# A minibinder for a Fur family ferric uptake regulator

The target was a ferric uptake regulator of the Fur family.

Target sequence: MAQRRNTAQRASILQALEGTDEFLSAQELHTALRGSGSSIGLATVYRALQDMAGGGDLDTVRTPSGEVLYRQCAQPRHHHHLVCRVCGRTQEVEAPSVERWARTVAAEFGYSDINHEVELFGVCPACAAPRVEANTG

Starting binder sequence: SPPILSEGEKEAAIAELSRNLWRFVDEQARRYARTYPRARSEEAQLEVLERAERIMDEILEIILSDPNITQEDIERFLEESFDRINELLREVFQ

All structures here were modelled, so every effect on binding is a prediction and not a measurement.

## The binder's first and second helices

Round 1 tried D26E in the binder's first helix, and it was expected to make little difference. The aspartate had formed a salt bridge with target R47, and the glutamate, one methylene longer but equally charged, did the same. The starting sequence remained the working design.

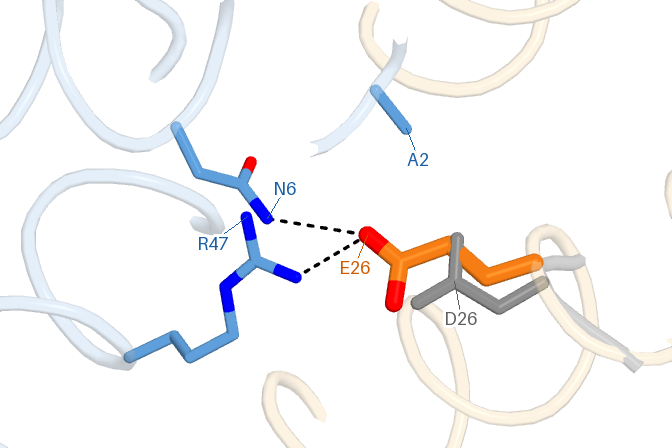
D26E is shown near target A2, N6 and R47, with the old binder laid onto the new pose, the old side chain gray, the new one orange and target residues blue. Only one of the repeated predictions is pictured each time, with dashes for its possible hydrogen bonds; a bond that most other predictions lack is treated as absent in the text.

In round 2, E11R in the same helix was expected to hurt badly. Binder E11 had hydrogen-bonded to target Q27 and Y46 and rested against Y46 and E67, despite sharing the charge of E67. Arginine offered a complementary charge, yet the variant could not be placed reliably on the target, leaving no new contacts to explain the result.

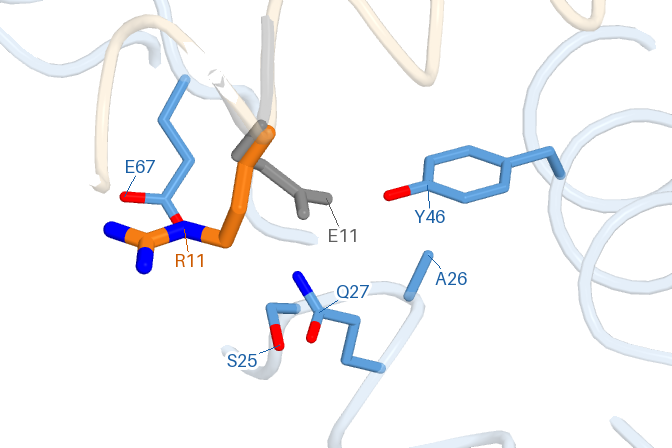
The E11R variant is laid onto the earlier design's pose, near target Q27, Y46 and E67.

M56P, in the second helix, was expected to hurt severely in round 3. The methionine had lain against target A43, and with proline no dependable binding pose emerged. Proline lacks the backbone hydrogen that a helix relies on, so it may have distorted the helix as well as removing a nonpolar contact.

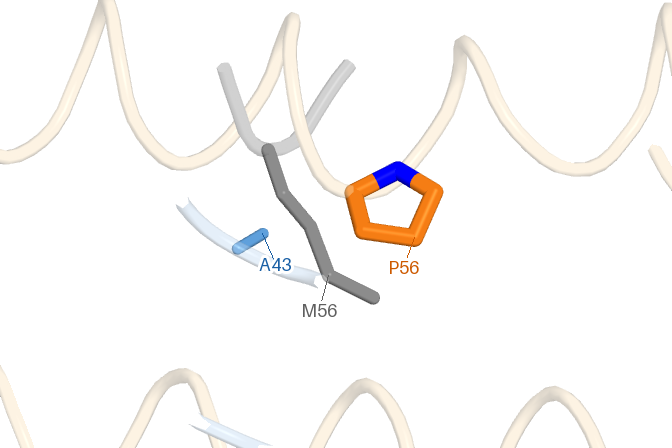
M56P is shown beside target A43.

Round 4 reversed a charge with D26K, which was expected neither to help nor to hurt and was not kept. The salt bridge to target R47 gave way to one with target D51. Elsewhere, binder S18 and R19 gained hydrogen bonds to target Q50, and binder L49 settled against R47. Binder W22 lost its hydrogen bond to the backbone of target A43, and binder D57 its packing against target G41. With both a base and an acid within reach, position 26 could apparently use either charge.

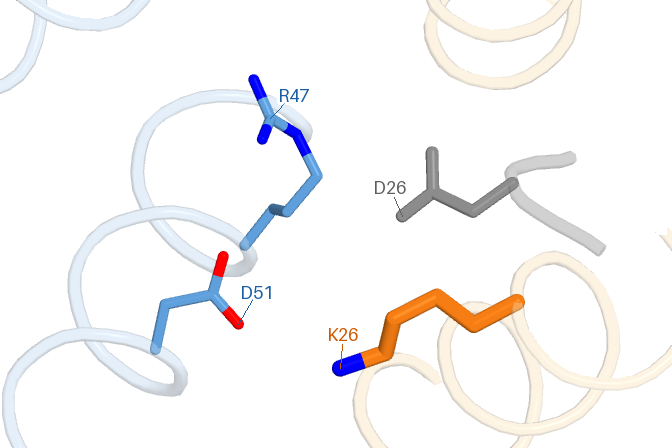
D26K is shown with target R47 and D51.

E42W, the second-helix substitution of round 5, was expected to hurt greatly. The glutamate had only grazed target M1, yet the tryptophan variant had no trustworthy placement on the target. So faint a contact did not explain so large an effect.

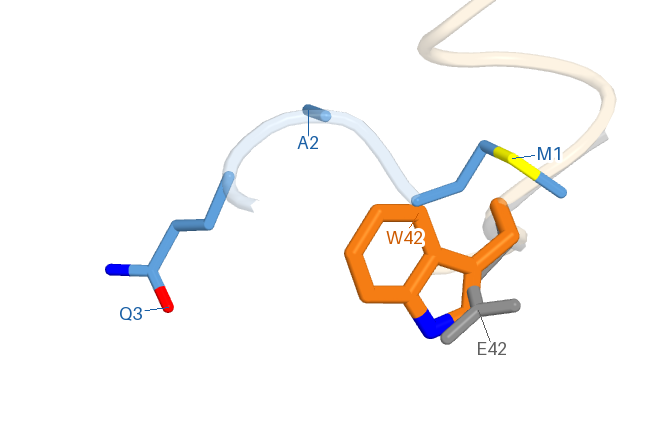
The E42W variant is laid onto the earlier design's pose, beside target M1, A2 and Q3.

In round 6, A12Q was expected to leave binding much as it was. This first-helix alanine had sat against target G66, whereas glutamine only brushed G66 and target R62. The longer polar side chain seemed to fit without finding a firm partner, and alanine stayed.

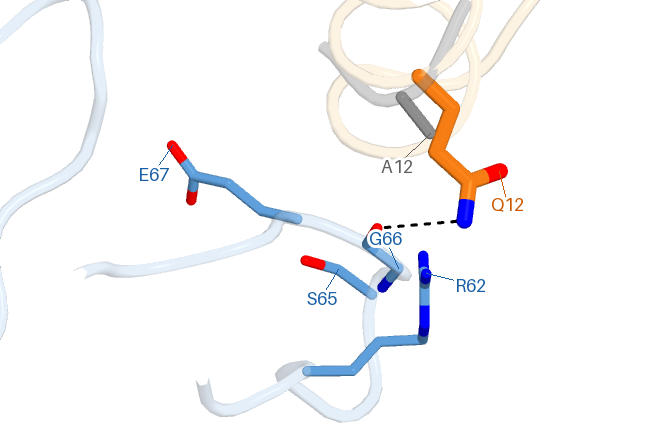
A12Q is shown near target R62, S65, G66 and E67.

## The target surface from G41 to R47

Round 7 exchanged aromatic rings in the first helix with W22Y, and this was expected to hurt. Tryptophan had lain against target A43 and R47 while hydrogen-bonding to the A43 backbone. The tyrosine variant gave no reliable pose. Tyrosine can also donate a hydrogen bond, so the site probably depended on the breadth of the indole ring or the exact position of its NH.

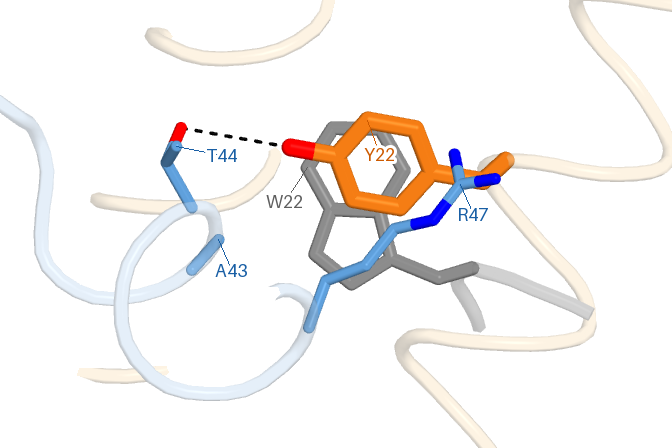
W22Y is shown with target A43, T44 and R47.

D57V, tried in round 8, was expected to hurt sharply. From the second helix, the aspartate had contacted target G41 and hydrogen-bonded to the backbone of target L42 and A43, at the start of a helix. Backbone NH groups in a helix's first turn lack partners within it, which makes them well suited to a carboxylate. A valine side chain cannot accept such bonds, a likely reason why the variant's placement became uncertain.

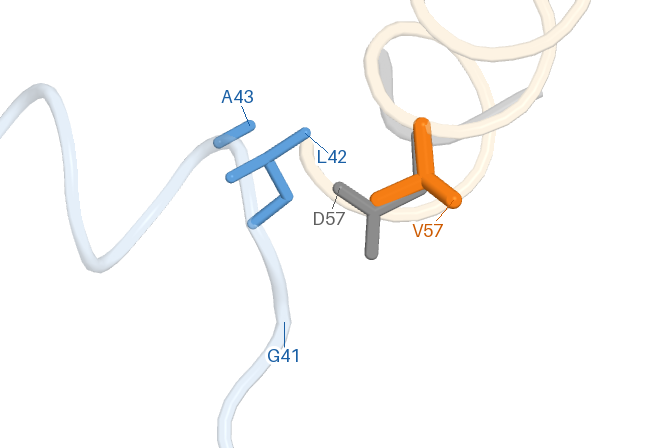
D57V is shown beside target G41, L42 and A43.

Round 9 introduced L49E in the second helix, and it was expected to help greatly. Leucine had made only glancing contact with target A2, R5 and R47. Glutamate formed salt bridges with R5 and R47, and nearby binder E53 gained packing against target T44. The benefit plausibly came from putting an acid between positive side chains that leucine had hardly engaged. L49E was carried into the working design.

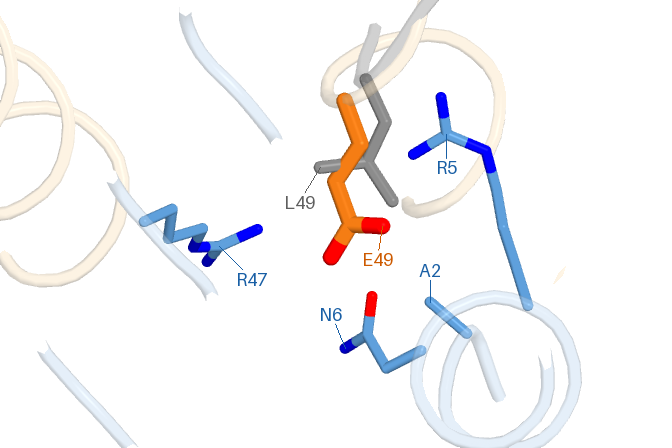
L49E is shown among target A2, R5, N6 and R47.

Against this new working design, I14F in round 10 was expected to hurt badly. The first-helix isoleucine had rested on target Y46, and phenylalanine touched target A43 as well. However, binder S18 lost its packing against Y46, and binder W22 and E53 lost their hydrogen bonds to the target backbone at A43 and G41, respectively. The bulkier ring seemed to gain its contact by nudging the rest of the interface out of position.

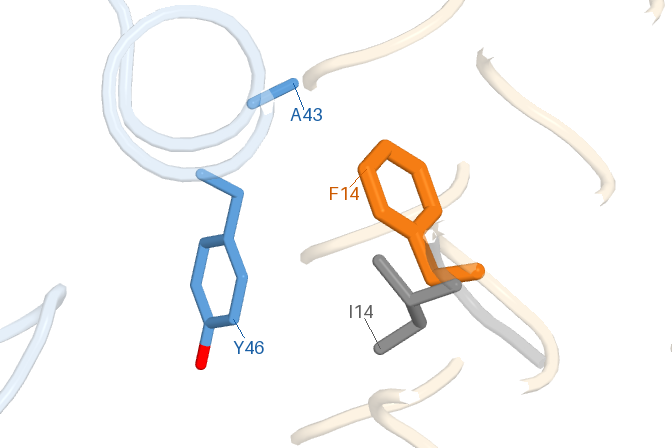
I14F is shown with target A43 and Y46, with the old binder laid onto the new pose.

## The flanks near target E67 and the amino terminus

Round 11 applied E11R again, now alongside L49E, and it was expected to help. Glutamate had hydrogen-bonded to target Q27 and Y46 while lying close to the like charge of target E67. Arginine gave up the Y46 bond, kept the Q27 bond and the packing against Q27 and E67, and formed a salt bridge with E67. Binder G8 gained a backbone hydrogen bond to target S65, while binder E53 lost its packing against target T44.

E11R joined the working design. Only L49E distinguished this variant from that of round 2, which suggested that firmer anchoring of the second helix allowed the binder to profit from turning a repulsion into an attraction.

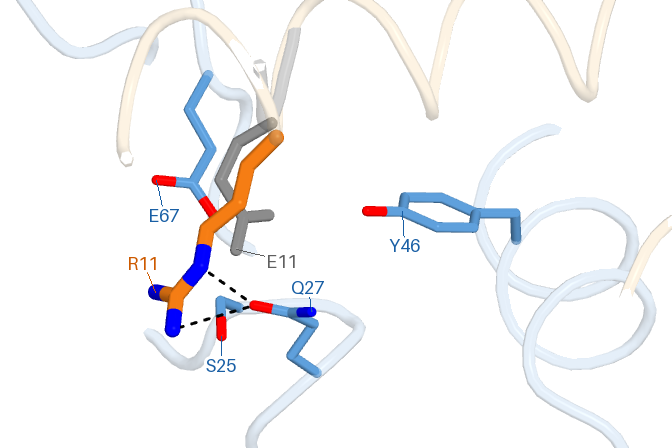
E11R is shown with target S25, Q27, Y46 and E67.

Little change was expected from L46I in round 12. This second-helix leucine had leaned on target R5, whereas isoleucine leaned on target A2, and the bond between binder G8 and target S65 disappeared. Trading one packing partner for another brought no evident advantage, so leucine was retained.

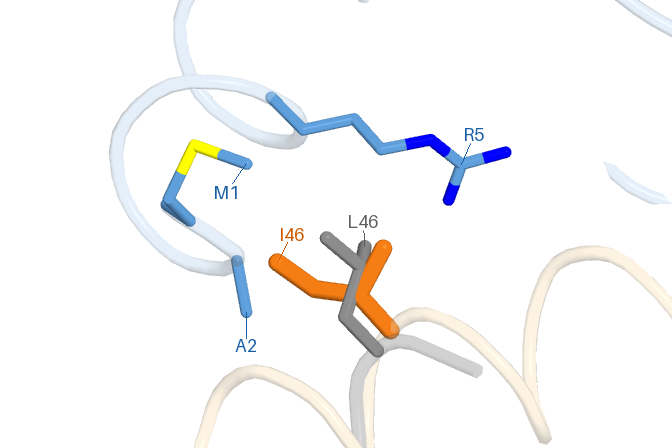
L46I is shown near target M1, A2 and R5.

Round 13 shortened an acid with E42D, which was expected to be about neutral and was set aside. Glutamate had no persistent target contact in the working design, while aspartate came to rest against target M1. Binder R11 lost its hydrogen bond to target Q27. Position 42 thus accepted a small acid, although it had not accepted tryptophan in the starting design.

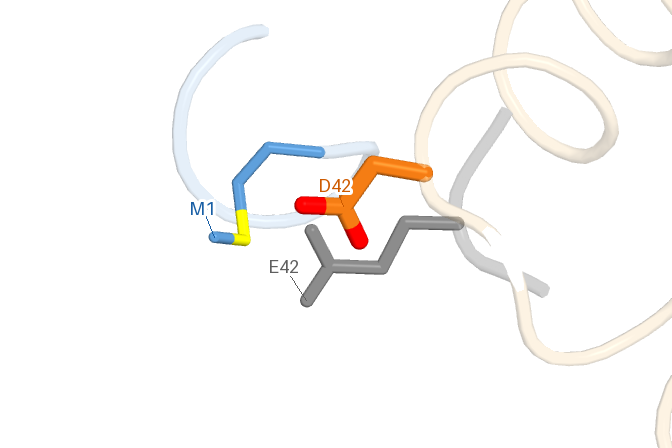
E42D is shown beside target M1.

E61A, in round 14, was expected to have no appreciable effect and was not adopted. Neither glutamate nor alanine at this second-helix position held a lasting contact with the target. The hydrogen bond from binder R11 to target Q27 again vanished without an evident cost, suggesting that it was dispensable.

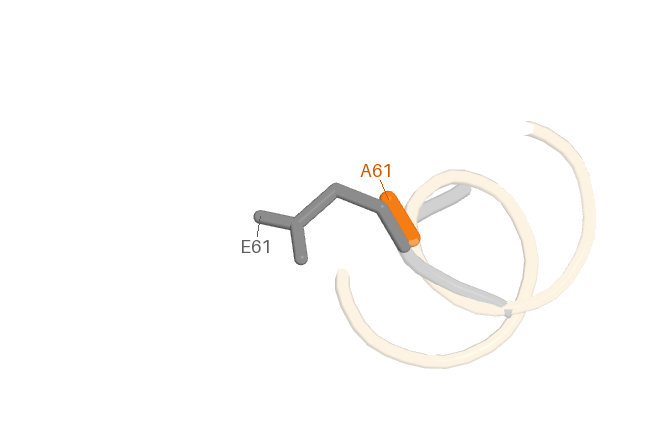
E61A is shown with no target residue close enough to be drawn.

## The backbone around target A43

In round 15, D57Y was expected to hurt severely. Aspartate had still been contacting target G41 and bonding to the backbone of L42 and A43, and the tyrosine variant could not be positioned with confidence. Small, nonpolar valine and large, aromatic tyrosine had now fared alike, pointing to loss of the compact carboxylate as the shared cause.

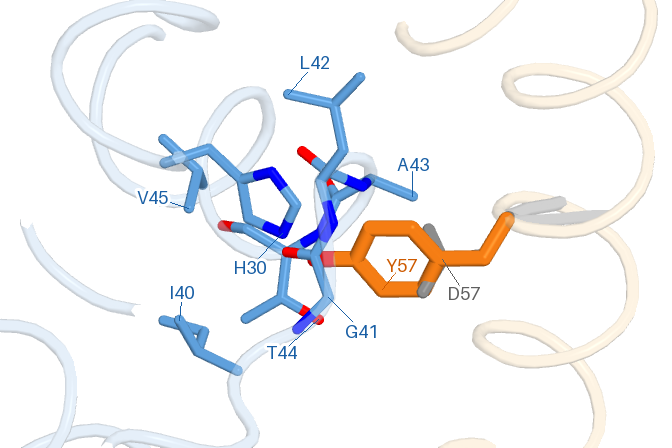
The D57Y variant is laid onto the earlier design's pose, near target H30 and I40 through V45.

W22E followed in round 16 and was expected to hurt a great deal. Tryptophan had bonded to the backbone of target A43 and lain along target R47; with glutamate, no convincing complex was obtained. An acid might in principle pair with R47, but it offers neither a broad ring nor a hydrogen-bond donor. Together with W22Y, this implied a specific need for the indole.

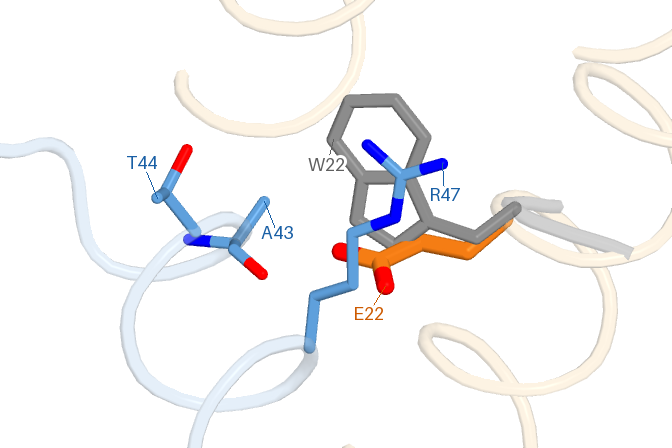
The W22E variant is laid onto the earlier design's pose, beside target A43, T44 and R47.

## The rim near target S65 and R5

Round 17 placed E9K near the start of the first helix, where it was expected to matter little. Glutamate had skimmed target S65 and lysine met it more fully, while binder L64 lost contact with target Q27. Neither side chain formed a salt bridge with the target, perhaps explaining the indifference to charge. The working design kept E9.

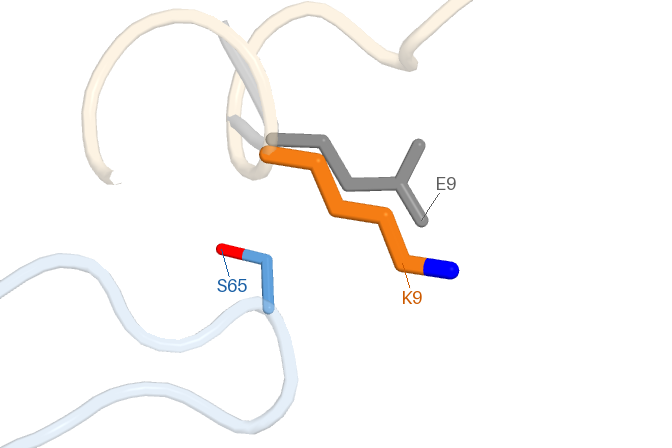
E9K is shown beside target S65.

L46E, in round 18, was expected to leave binding essentially unchanged and was not kept. Leucine's contact with target R5 was replaced by a light touch on target A2, and binder E53 regained its packing against target T44. Unlike the glutamate at binder position 49, this one formed no salt bridge, so merely adding an acid near R5 seemed insufficient.

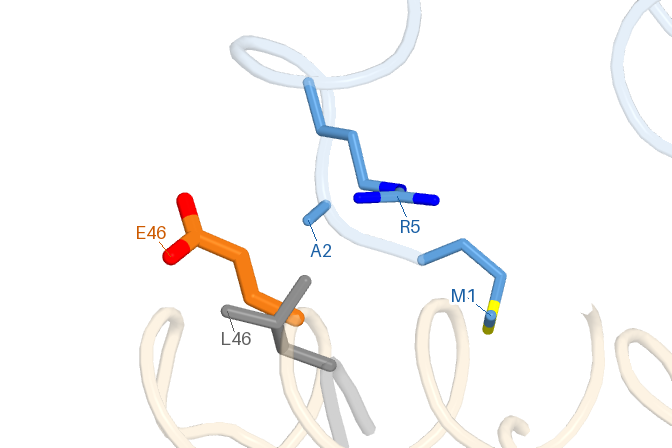
L46E is shown near target M1, A2 and R5.

## The interface as a whole

The best design carried E11R/L49E and was predicted to bind far better than the starting binder, with a confidently modelled interface.

Final binder sequence: SPPILSEGEKRAAIAELSRNLWRFVDEQARRYARTYPRARSEEAQLEVEERAERIMDEILEIILSDPNITQEDIERFLEESFDRINELLREVFQ

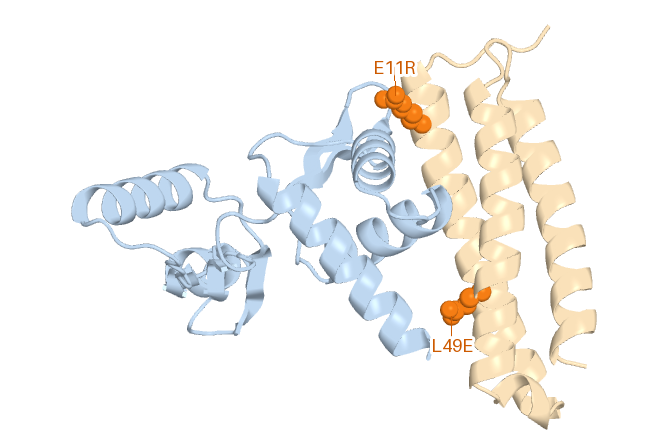
The whole final complex is shown with the target pale blue, the binder pale orange and the E11R/L49E side chains as orange spheres.

The predictions favored a binder that closely complemented the start of the target helix at L42 and A43. That meant aspartate at binder position 57 to accept backbone hydrogen bonds, and tryptophan at 22 to bond to A43 and cover target R47. Binder I14, M56 and L60 supplied nonpolar packing around target A43 and Y46, while binder E53 linked target R5, G41 and T44. The roles of E53 and L60 rested on modelled contacts alone, since neither was substituted.

Around this center, the predictions favored charges that reached a definite partner. Glutamate at binder position 49 gave the large gain, pairing at first with target R5 and R47 and retaining R47 in the final model. Arginine at 11 paired with target E67, but was expected to help only with E49 present. Binder position 26 accepted either charge, and positions 9, 12, 46 and 61 tolerated the substitutions tried without benefit.

The changes to avoid in the binder, by these predictions, were replacing W22 or D57, putting proline into the helix at 56, and introducing a bulky aromatic ring at 14 or 42.